Student: The target is the UPF0223 protein from Bacillota: MYDYPLDPSWSIDEITTVIALYNAVEKAYEGGIARHEFMNAYRAFTAIVDSQAMQKQLDRAFEKASSYSIYKVFKEAQKGVEWIQL

The starting nanobody, numbered sequentially along its chain, is: DVQLVESGGGLVQPGGSLRLSCAASGRTSRILISGWFRQAPGKAREFVVAILTGGITLDAVSLEGRFTISRDNAKNTVYLQINSLRPEDTAVYYCASDRKFDSDTFGYPSGYAYWGQGTLVTVSS

The predicted pose of the binder on its target:
């Protein structure tokens, strides 16, 4: 059991959106995810966390907790593959 | 694939305090939300409090902050601290958990896939 990095100042809807990104990253490592599904979650995440510094901080915290990197999944999505699996 | 076991219920006097425990076993990875519900005789199961992974808590407004949830990830255990106990707190208390979180359903039993068998709390003088 590990903790997701979440900010208590977020609304419940914002927290739900960020959790959806974390779930998409987990899917990419554990069985795969469609590129469009990941990118939808990622775009919604970056709309909430619009600072690249904060995005990097959350990526590091999530990787420390889960061993999964948001950034690596995003780089796979940028290659244009339709199915992302790490 | 997740088993939840509550403990810590019993008979307490009004104004007292009690700590309930909910031990999780089995496939406990990726549990996102854990919560407590209660059911008084003849009533529907009522949301008390929940905790998201990462420590954010979600409280029932009507309970006036007397119920505090906490989590020990190393022990796979969730706790409910109940303070200033009143006779109307008498109920069976249930632990529940899910790998999904929905902002519309976390306050309802339908939002949770895994349930314990319950522990009875009786508040009487």
């Amino acid at each position: 059991m590990y903790d997701y990095p979440l900010d208590p100042s977020w609304s419940i809807d914002e927290i739900t959106t960020v959790i959806a990104l974390y779930n998409a990253v987990e899917k990419a490592y554990e069985g795969g995810i469609a590129r469009h599904e990941f990118m939808n979650a990622y775009r919604a995440f970056t709309a909430i966390v619009d600072s690249q510094a904060m995005q990097k901080q959350l990526d590091r915290a999530f990787e420390k907790a889960s061993s999964y990197s948001i950034y690596k999944v995003f780089k796979e999505a940028q290659k244009g593959v339709e199915w992302i699996q790490l | 694939d997740v088993q939840l076991v509550e403990s810590g219920g019993g008979l307490v006097q009004p104004g007292g305090s009690l700590r309930l425990s909910c031990a999780a076993s089995g496939r406990t990875s990726r549990i996102l939300i854990s919560g407590w519900f209660r059911q008084a005789p003849g009533k529907a199961r009522e949301f008390v409090v929940a905790i998201l992974t990462g420590g954010i808590t979600l409280d029932a407004v009507s309970l006036e902050g007397r119920f505090t949830i906490s989590r020990d990830n190393a022990k796979n255990t969730v706790y409910l601290q109940i303070n200033s106990l009143r006779p109307e707190d008498t109920a069976v208390y249930y632990c529940a958990s899910d790998r999904k979180f929905d902002s519309d359903t976390f306050g309802y039993p339908s939002g949770y896939a895994y349930w314990g068998q319950g522990t009875l709390v009786t508040v009487s003088s």

Tutor: All structures and binding changes here are computational predictions, not experimental observations.

Student: What does the binder substitution L32F, in CDR1, do?

Tutor: It ranks lower than the starting design, which remains our template. Leu32 rests against the target's Tyr4 and Ile19. A rigid aromatic ring may fit there less easily, but the variant cannot be placed reliably, so its contacts are unknown.

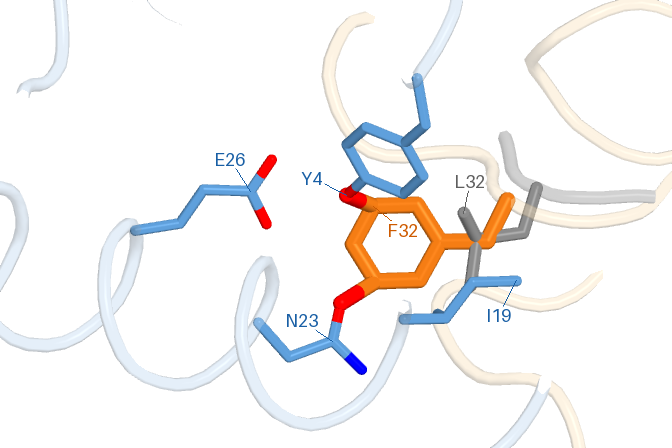
L32F near target Tyr4 and Ile19, with the old side chain gray, the new one orange and target residues blue. Dashes in these pictures mark polar contacts in a single prediction; a bond that most other predictions lack is treated as absent in the text.

Student: And T53H with G54Y, in CDR2?

Tutor: Predicted binding is weaker. Thr53 hydrogen-bonds to target Asp3 and the backbone of Tyr2 and Tyr4, while the binder's Gly54 bonds to Asp3 through its own backbone. Two rings could crowd this network, though no dependable structure confirms it.

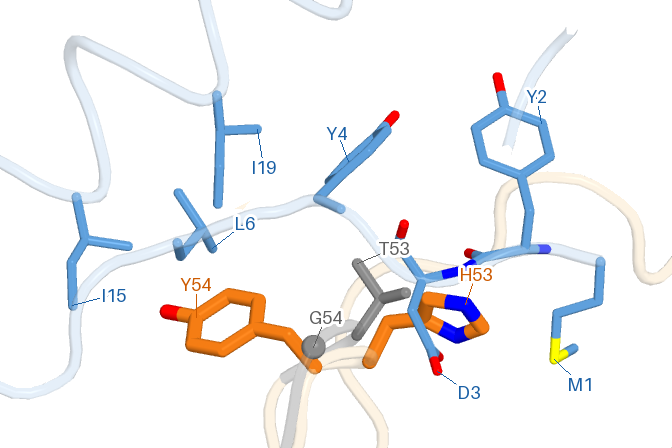
T53H and G54Y near target Tyr2, Asp3 and Tyr4.

Student: How about T28G, L32G and G54H together?

Tutor: This design underperforms in silico, and its placement is uncertain. Thr28 only grazes target Met1, but glycine at 32 removes the side chain that meets target Tyr4 and Ile19, and histidine at 54 adds bulk by target Asp3. Their effects cannot be separated.

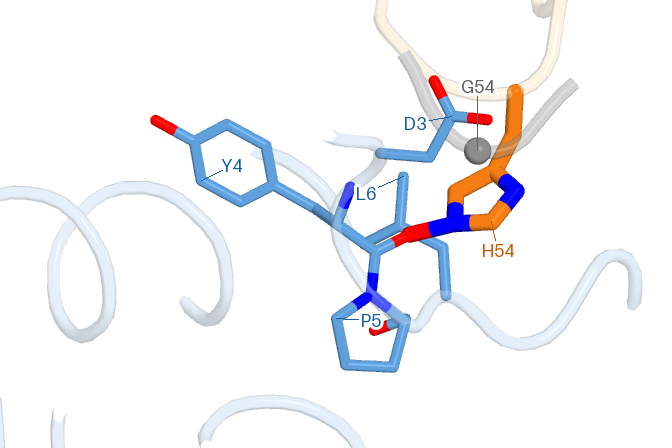
G54H near target Asp3, Tyr4, Pro5 and Leu6.

Student: What comes of L32F, I56V and F106E?

Tutor: Predicted affinity decreases, with no trustworthy binding geometry. In the template, Ile56 in CDR2 touches target Leu6, Pro8 and Ile15, and Phe106 in CDR3 touches target Ile12. A charged glutamate probably suits that nonpolar partner poorly, and L32F is already unfavorable alone, so we learn little about valine.

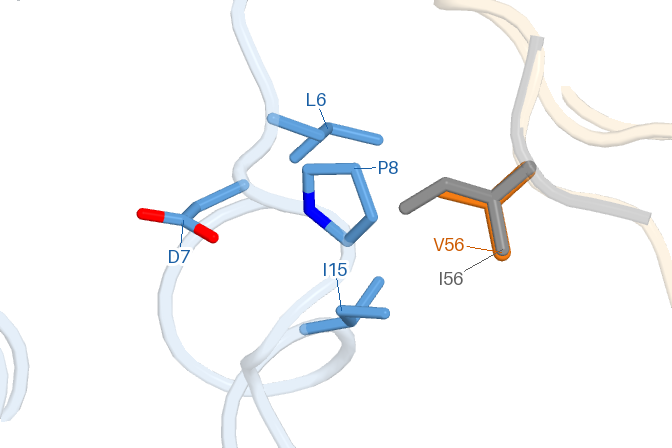
I56V laid onto the template's pose, near target Leu6, Pro8 and Ile15.

Student: What about T53S, G55N and L58Y, all in CDR2?

Tutor: The design ranks higher and becomes the template. Ser53 keeps threonine's hydrogen bonds to the backbone of target Tyr2 and Tyr4, though not the one to Asp3. Tyr58 takes over leucine's contact with target Ile12, and Asn55 has no stable partner in this model.

Framework Arg71 trades packing on target Met1 for a bond to the Tyr2 backbone, and binder Ser103 replaces Phe106 against target Ile12. A smaller hydroxyl-bearing residue at 53 may let the loop settle differently, but the credit belongs to the trio.

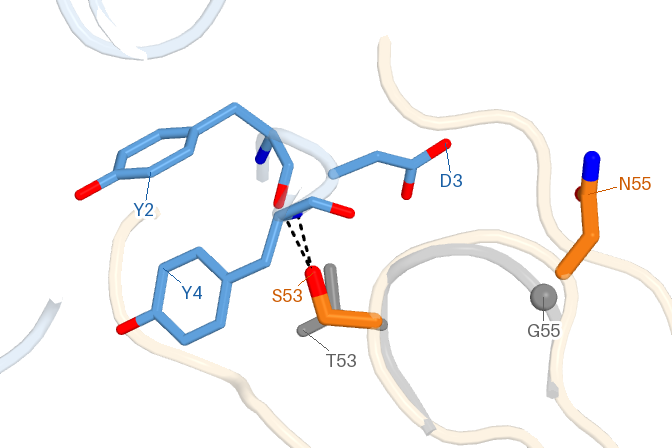
T53S and G55N with target Tyr2, Asp3 and Tyr4.

Student: On that template, what do L32F, L52R and I56G do?

Tutor: Predicted binding is far weaker, and no clear pose emerges. Leu52 in CDR2 lies against target Ile19, so arginine brings charge to a hydrophobic spot. Glycine at 56 removes the side chain covering target Leu6 and Ile15. Either could add to the cost of L32F.

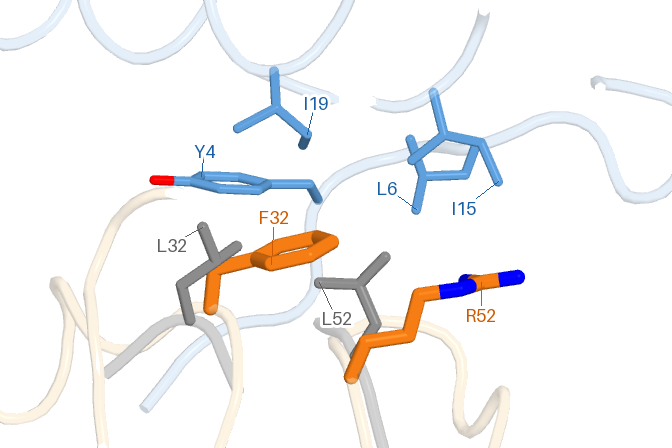
L32F and L52R near target Tyr4, Leu6, Ile15 and Ile19.

Student: And G54N, Y58L and S103P?

Tutor: They rank far lower. The template uses Gly54 for a backbone bond to target Asp3, and both Tyr58 and CDR3's Ser103 to contact target Ile12. Two parts of the interface change at once, and without a reliable complex the cause stays open.

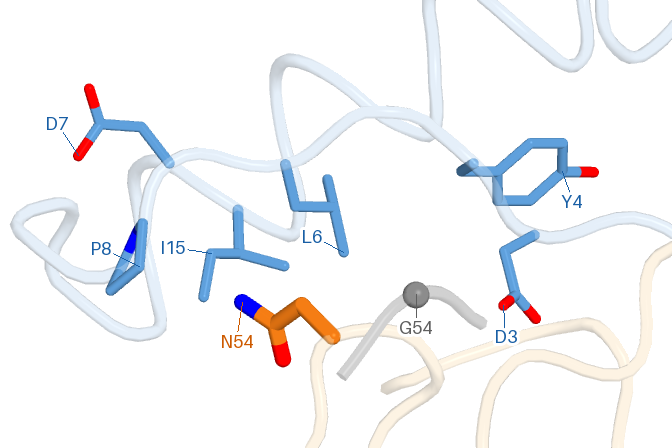
G54N near target Asp3, Tyr4 and Leu6.

Student: How do L52M, G54E and F101Y fare?

Tutor: The set is predicted to be strongly deleterious. Its contacts are unresolved, so I can only reason from the template. Glutamate at 54 might be repelled by target Asp3. Methionine changes the shape presented to target Ile19, and tyrosine adds a polar hydroxyl to a CDR3 ring resting on target Ile12.

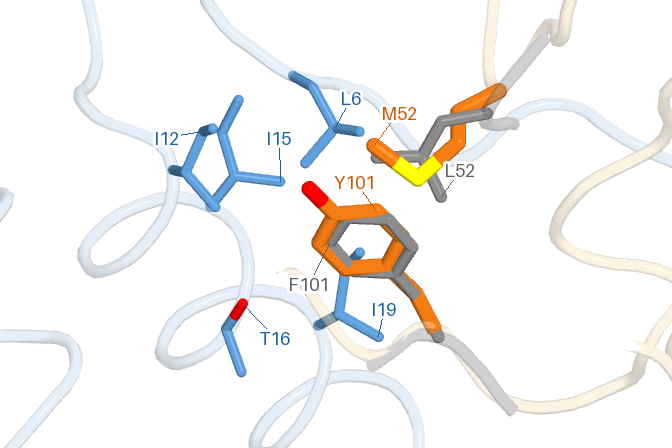
L52M and F101Y near target Leu6, Ile12, Ile15 and Ile19.

Student: What happens with G54R, I56V and S103P?

Tutor: Predicted affinity increases, and all three enter the template. Arg54 retains the backbone bond to target Asp3 and puts a positive charge near that acid. Val56 touches target Pro8 as well as Leu6 and Ile15, and Pro103 stays on target Ile12. Binder Asn55 now reaches target Pro8, although Ser53 loses its bonds to the target backbone.

Evidently position 54 need not be glycine. I56V and S103P also appear in earlier losing designs, so a poor combination does not condemn each member.

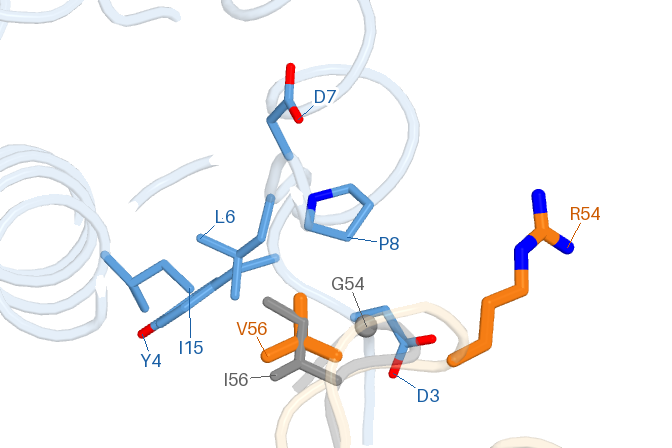
I56V and G54R near target Asp3, Leu6, Pro8 and Ile15.

Student: What about S29G, R30N and S53R?

Tutor: That design underperforms badly in silico and has no well-defined pose. Arg30 in CDR1 forms salt bridges with target Glu26 and Glu30, which neutral asparagine cannot reproduce. Arginine may also be too large where Ser53 sits against target Asp3. Ser29 has only glancing contacts to lose.

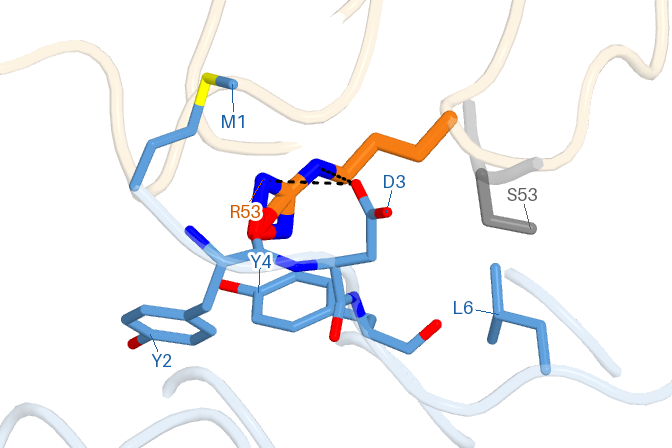
S53R near target Met1, Tyr2, Asp3 and Tyr4.

Student: And V56M alone?

Tutor: It ranks lower. Met56 meets the same target residues as valine: Leu6, Pro8 and Ile15. However, binder Asn55 loses target Pro8 and binder Tyr58 loses target Ile12, suggesting that the longer side chain fits at its neighbors' expense.

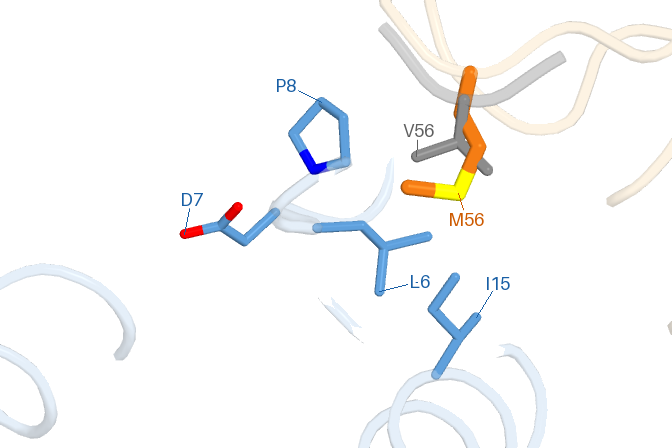
V56M near target Leu6, Pro8 and Ile15.

Student: What do I31V, N55M and V56W give?

Tutor: Much weaker predicted binding. Trp56 leaves target Leu6 but reaches Ile12 and bonds to the Trp10 backbone. Met55 touches target Leu6, lacking both asparagine's hydrogen bond to that residue's backbone and its Pro8 contact. In CDR1, the shorter Val31 no longer holds target Met1. The new contacts apparently fail to repay those given up.

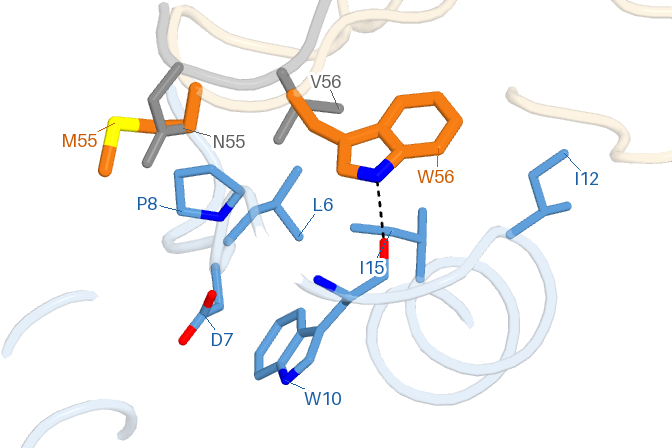
V56W and N55M near target Leu6, Pro8, Trp10 and Ile12.

Student: How about I31L, L52M and Y58F?

Tutor: Predicted affinity decreases sharply, and the binder's position becomes uncertain. In the template, Ile31 meets target Met1, Leu52 meets target Leu6 and Ile19, and Tyr58 meets target Ile12. All the replacements are hydrophobic, so shape or the tyrosine hydroxyl may matter, but the contacts offer no clear explanation.

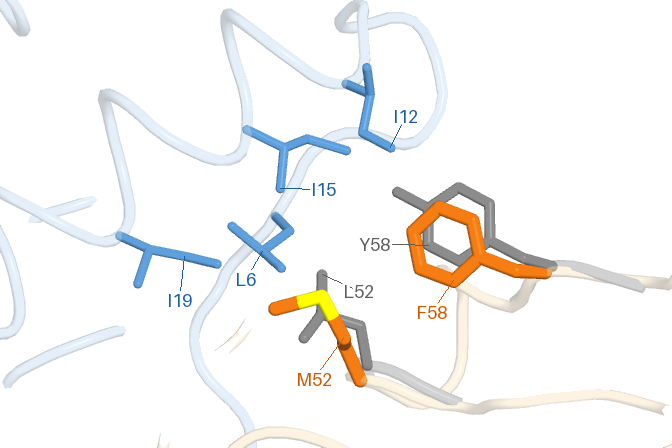
Y58F and L52M laid onto the template's pose, near target Leu6, Ile12 and Ile19.

Student: And L52V with R99Y?

Tutor: This pair outperforms the template in silico and is carried forward. Val52 only brushes target Leu6 and Ile19, where leucine packs, and neither residue at 99 in CDR3 has a steady target contact. Elsewhere, binder Ser29 and Ser53 gain bonds to the backbone of target Tyr2 and Tyr4 respectively, while Arg54 loses its backbone bond to target Asp3. Less bulk at 52 might let the loops reseat, though neither substitution is tested alone.

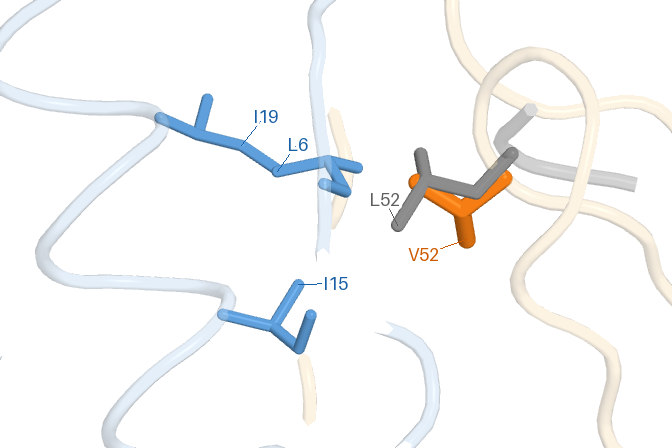
L52V near target Leu6, Ile15 and Ile19.

Student: What follows from T28I, P103G and F106M?

Tutor: They are predicted to be deleterious. Pro103 packs against target Ile12 and Thr16, and binder Phe106 also rests on Ile12, whereas glycine and methionine merely skim it. Position 28 remains marginal beside target Met1. Thinner CDR3 packing is a plausible cause, perhaps with added loop flexibility.

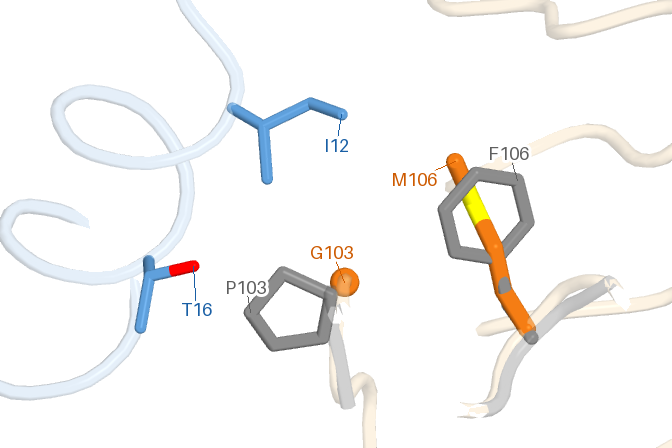
P103G and F106M near target Ile12 and Thr16.

Student: What does Y108K do?

Tutor: Predicted binding is stronger, so Lys108 joins the template. Neither tyrosine nor lysine at this CDR3 position makes a lasting target contact, so contacts do not explain the gain. Longer-range attraction to an acidic target is possible, but speculative.

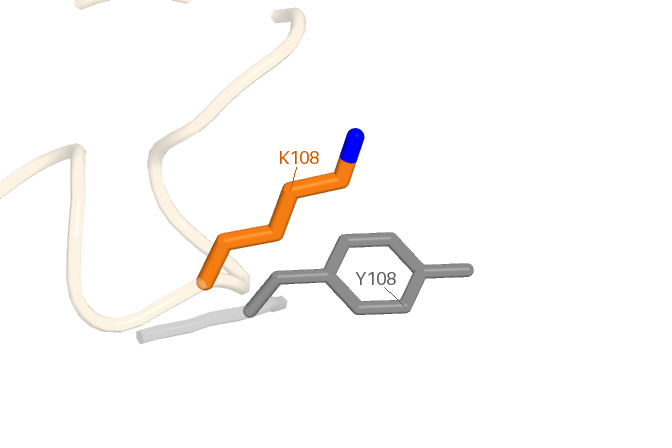
Y108K, with no target residue close enough to be drawn.

Student: And N55G with P103S?

Tutor: The design ranks far lower. Gly55 cannot supply asparagine's bond to the backbone of target Leu6 and hardly reaches Pro8. Ser103 keeps target Ile12 but loses Thr16. Binder Ser53 and Val56 also shed packing, which suggests that the disturbance spreads along CDR2.

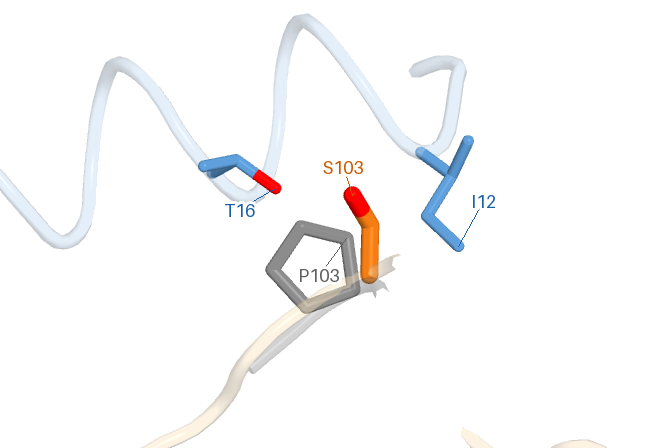
P103S near target Ile12 and Thr16.

Student: How do R54S and Y99R fare?

Tutor: Predicted affinity decreases greatly. In this template Arg54 forms a salt bridge with target Asp3, which serine replaces with hydrogen bonds. Binder Ser29 and Ile31 also lose their backbone pairing with target Tyr2. Charge at 54 looks valuable, but restoring Arg99 could contribute indirectly, even without a steady target contact.

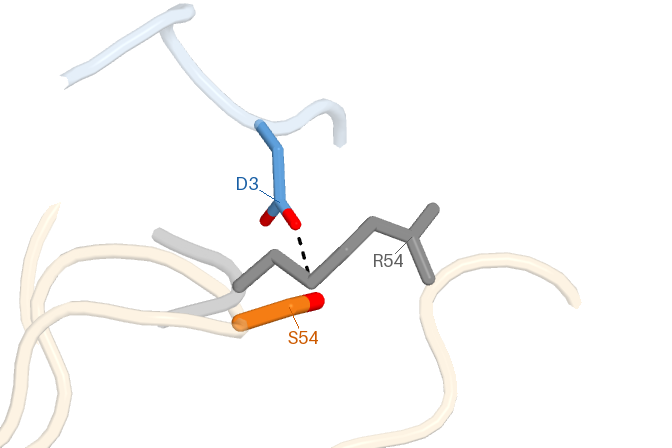
R54S beside target Asp3.

Student: What about N55G, Y58I and P109A?

Tutor: They underperform by a wide margin in silico. Gly55 again forfeits the bond to target Leu6, Ile58 fails to keep tyrosine's contact with target Ile12, and position 109 in CDR3 has no regular partner either way. Binder Val56 and Pro103 lose target Pro8 and Ile12 respectively. Both designs containing N55G fall steeply, which implicates it without isolating it.

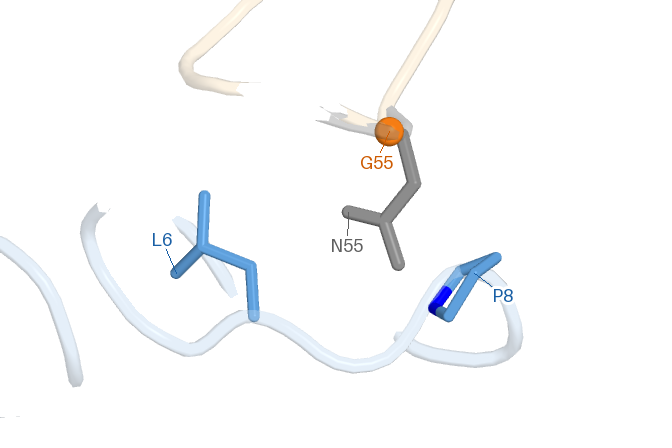
N55G near target Leu6 and Pro8.

Student: Which design is best overall?

Tutor: The template that gains Y108K, which also carries L52V, T53S, G54R, G55N, I56V, L58Y, R99Y and S103P. It ranks far higher than the start, and its interface is confidently predicted. Its sequence is: DVQLVESGGGLVQPGGSLRLSCAASGRTSRILISGWFRQAPGKAREFVVAIVSRNVTYDAVSLEGRFTISRDNAKNTVYLQINSLRPEDTAVYYCASDYKFDPDTFGKPSGYAYWGQGTLVTVSS

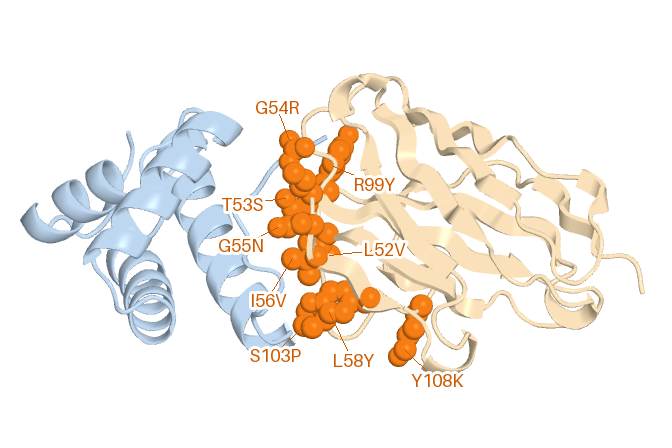
The whole final complex, with the target pale blue, the binder pale orange and side chains that differ from the start as orange spheres.

Student: So what does this target want from a binder?

Tutor: The predictions favor hydrogen bonds along the target's N-terminal backbone: binder Ser29, Ile31 and Arg71 to target Tyr2, a small Ser53 to target Tyr4, and the amide-bearing Asn55 to target Leu6. They also favor positive partners for its acids, with binder Arg54 and Arg71 at Asp3 and binder Arg30 at Glu30.

The nonpolar surface is best matched by fitted hydrophobic side chains. Binder Ile31 covers target Met1, Leu32 covers target Tyr4 and Ile19, and a compact Val56 sits among target Leu6, Pro8 and Ile15. Binder Tyr58, Phe101, Pro103 and Phe106 surround target Ile12.

Single substitutions argue against phenylalanine at 32 and methionine at 56, and for lysine at 108. Less directly, the combinations suggest avoiding bulk at 53 and 56, negative charge at 54, charge at 52 or 106, the loss of Arg30 or Asn55, and thinner packing around target Ile12.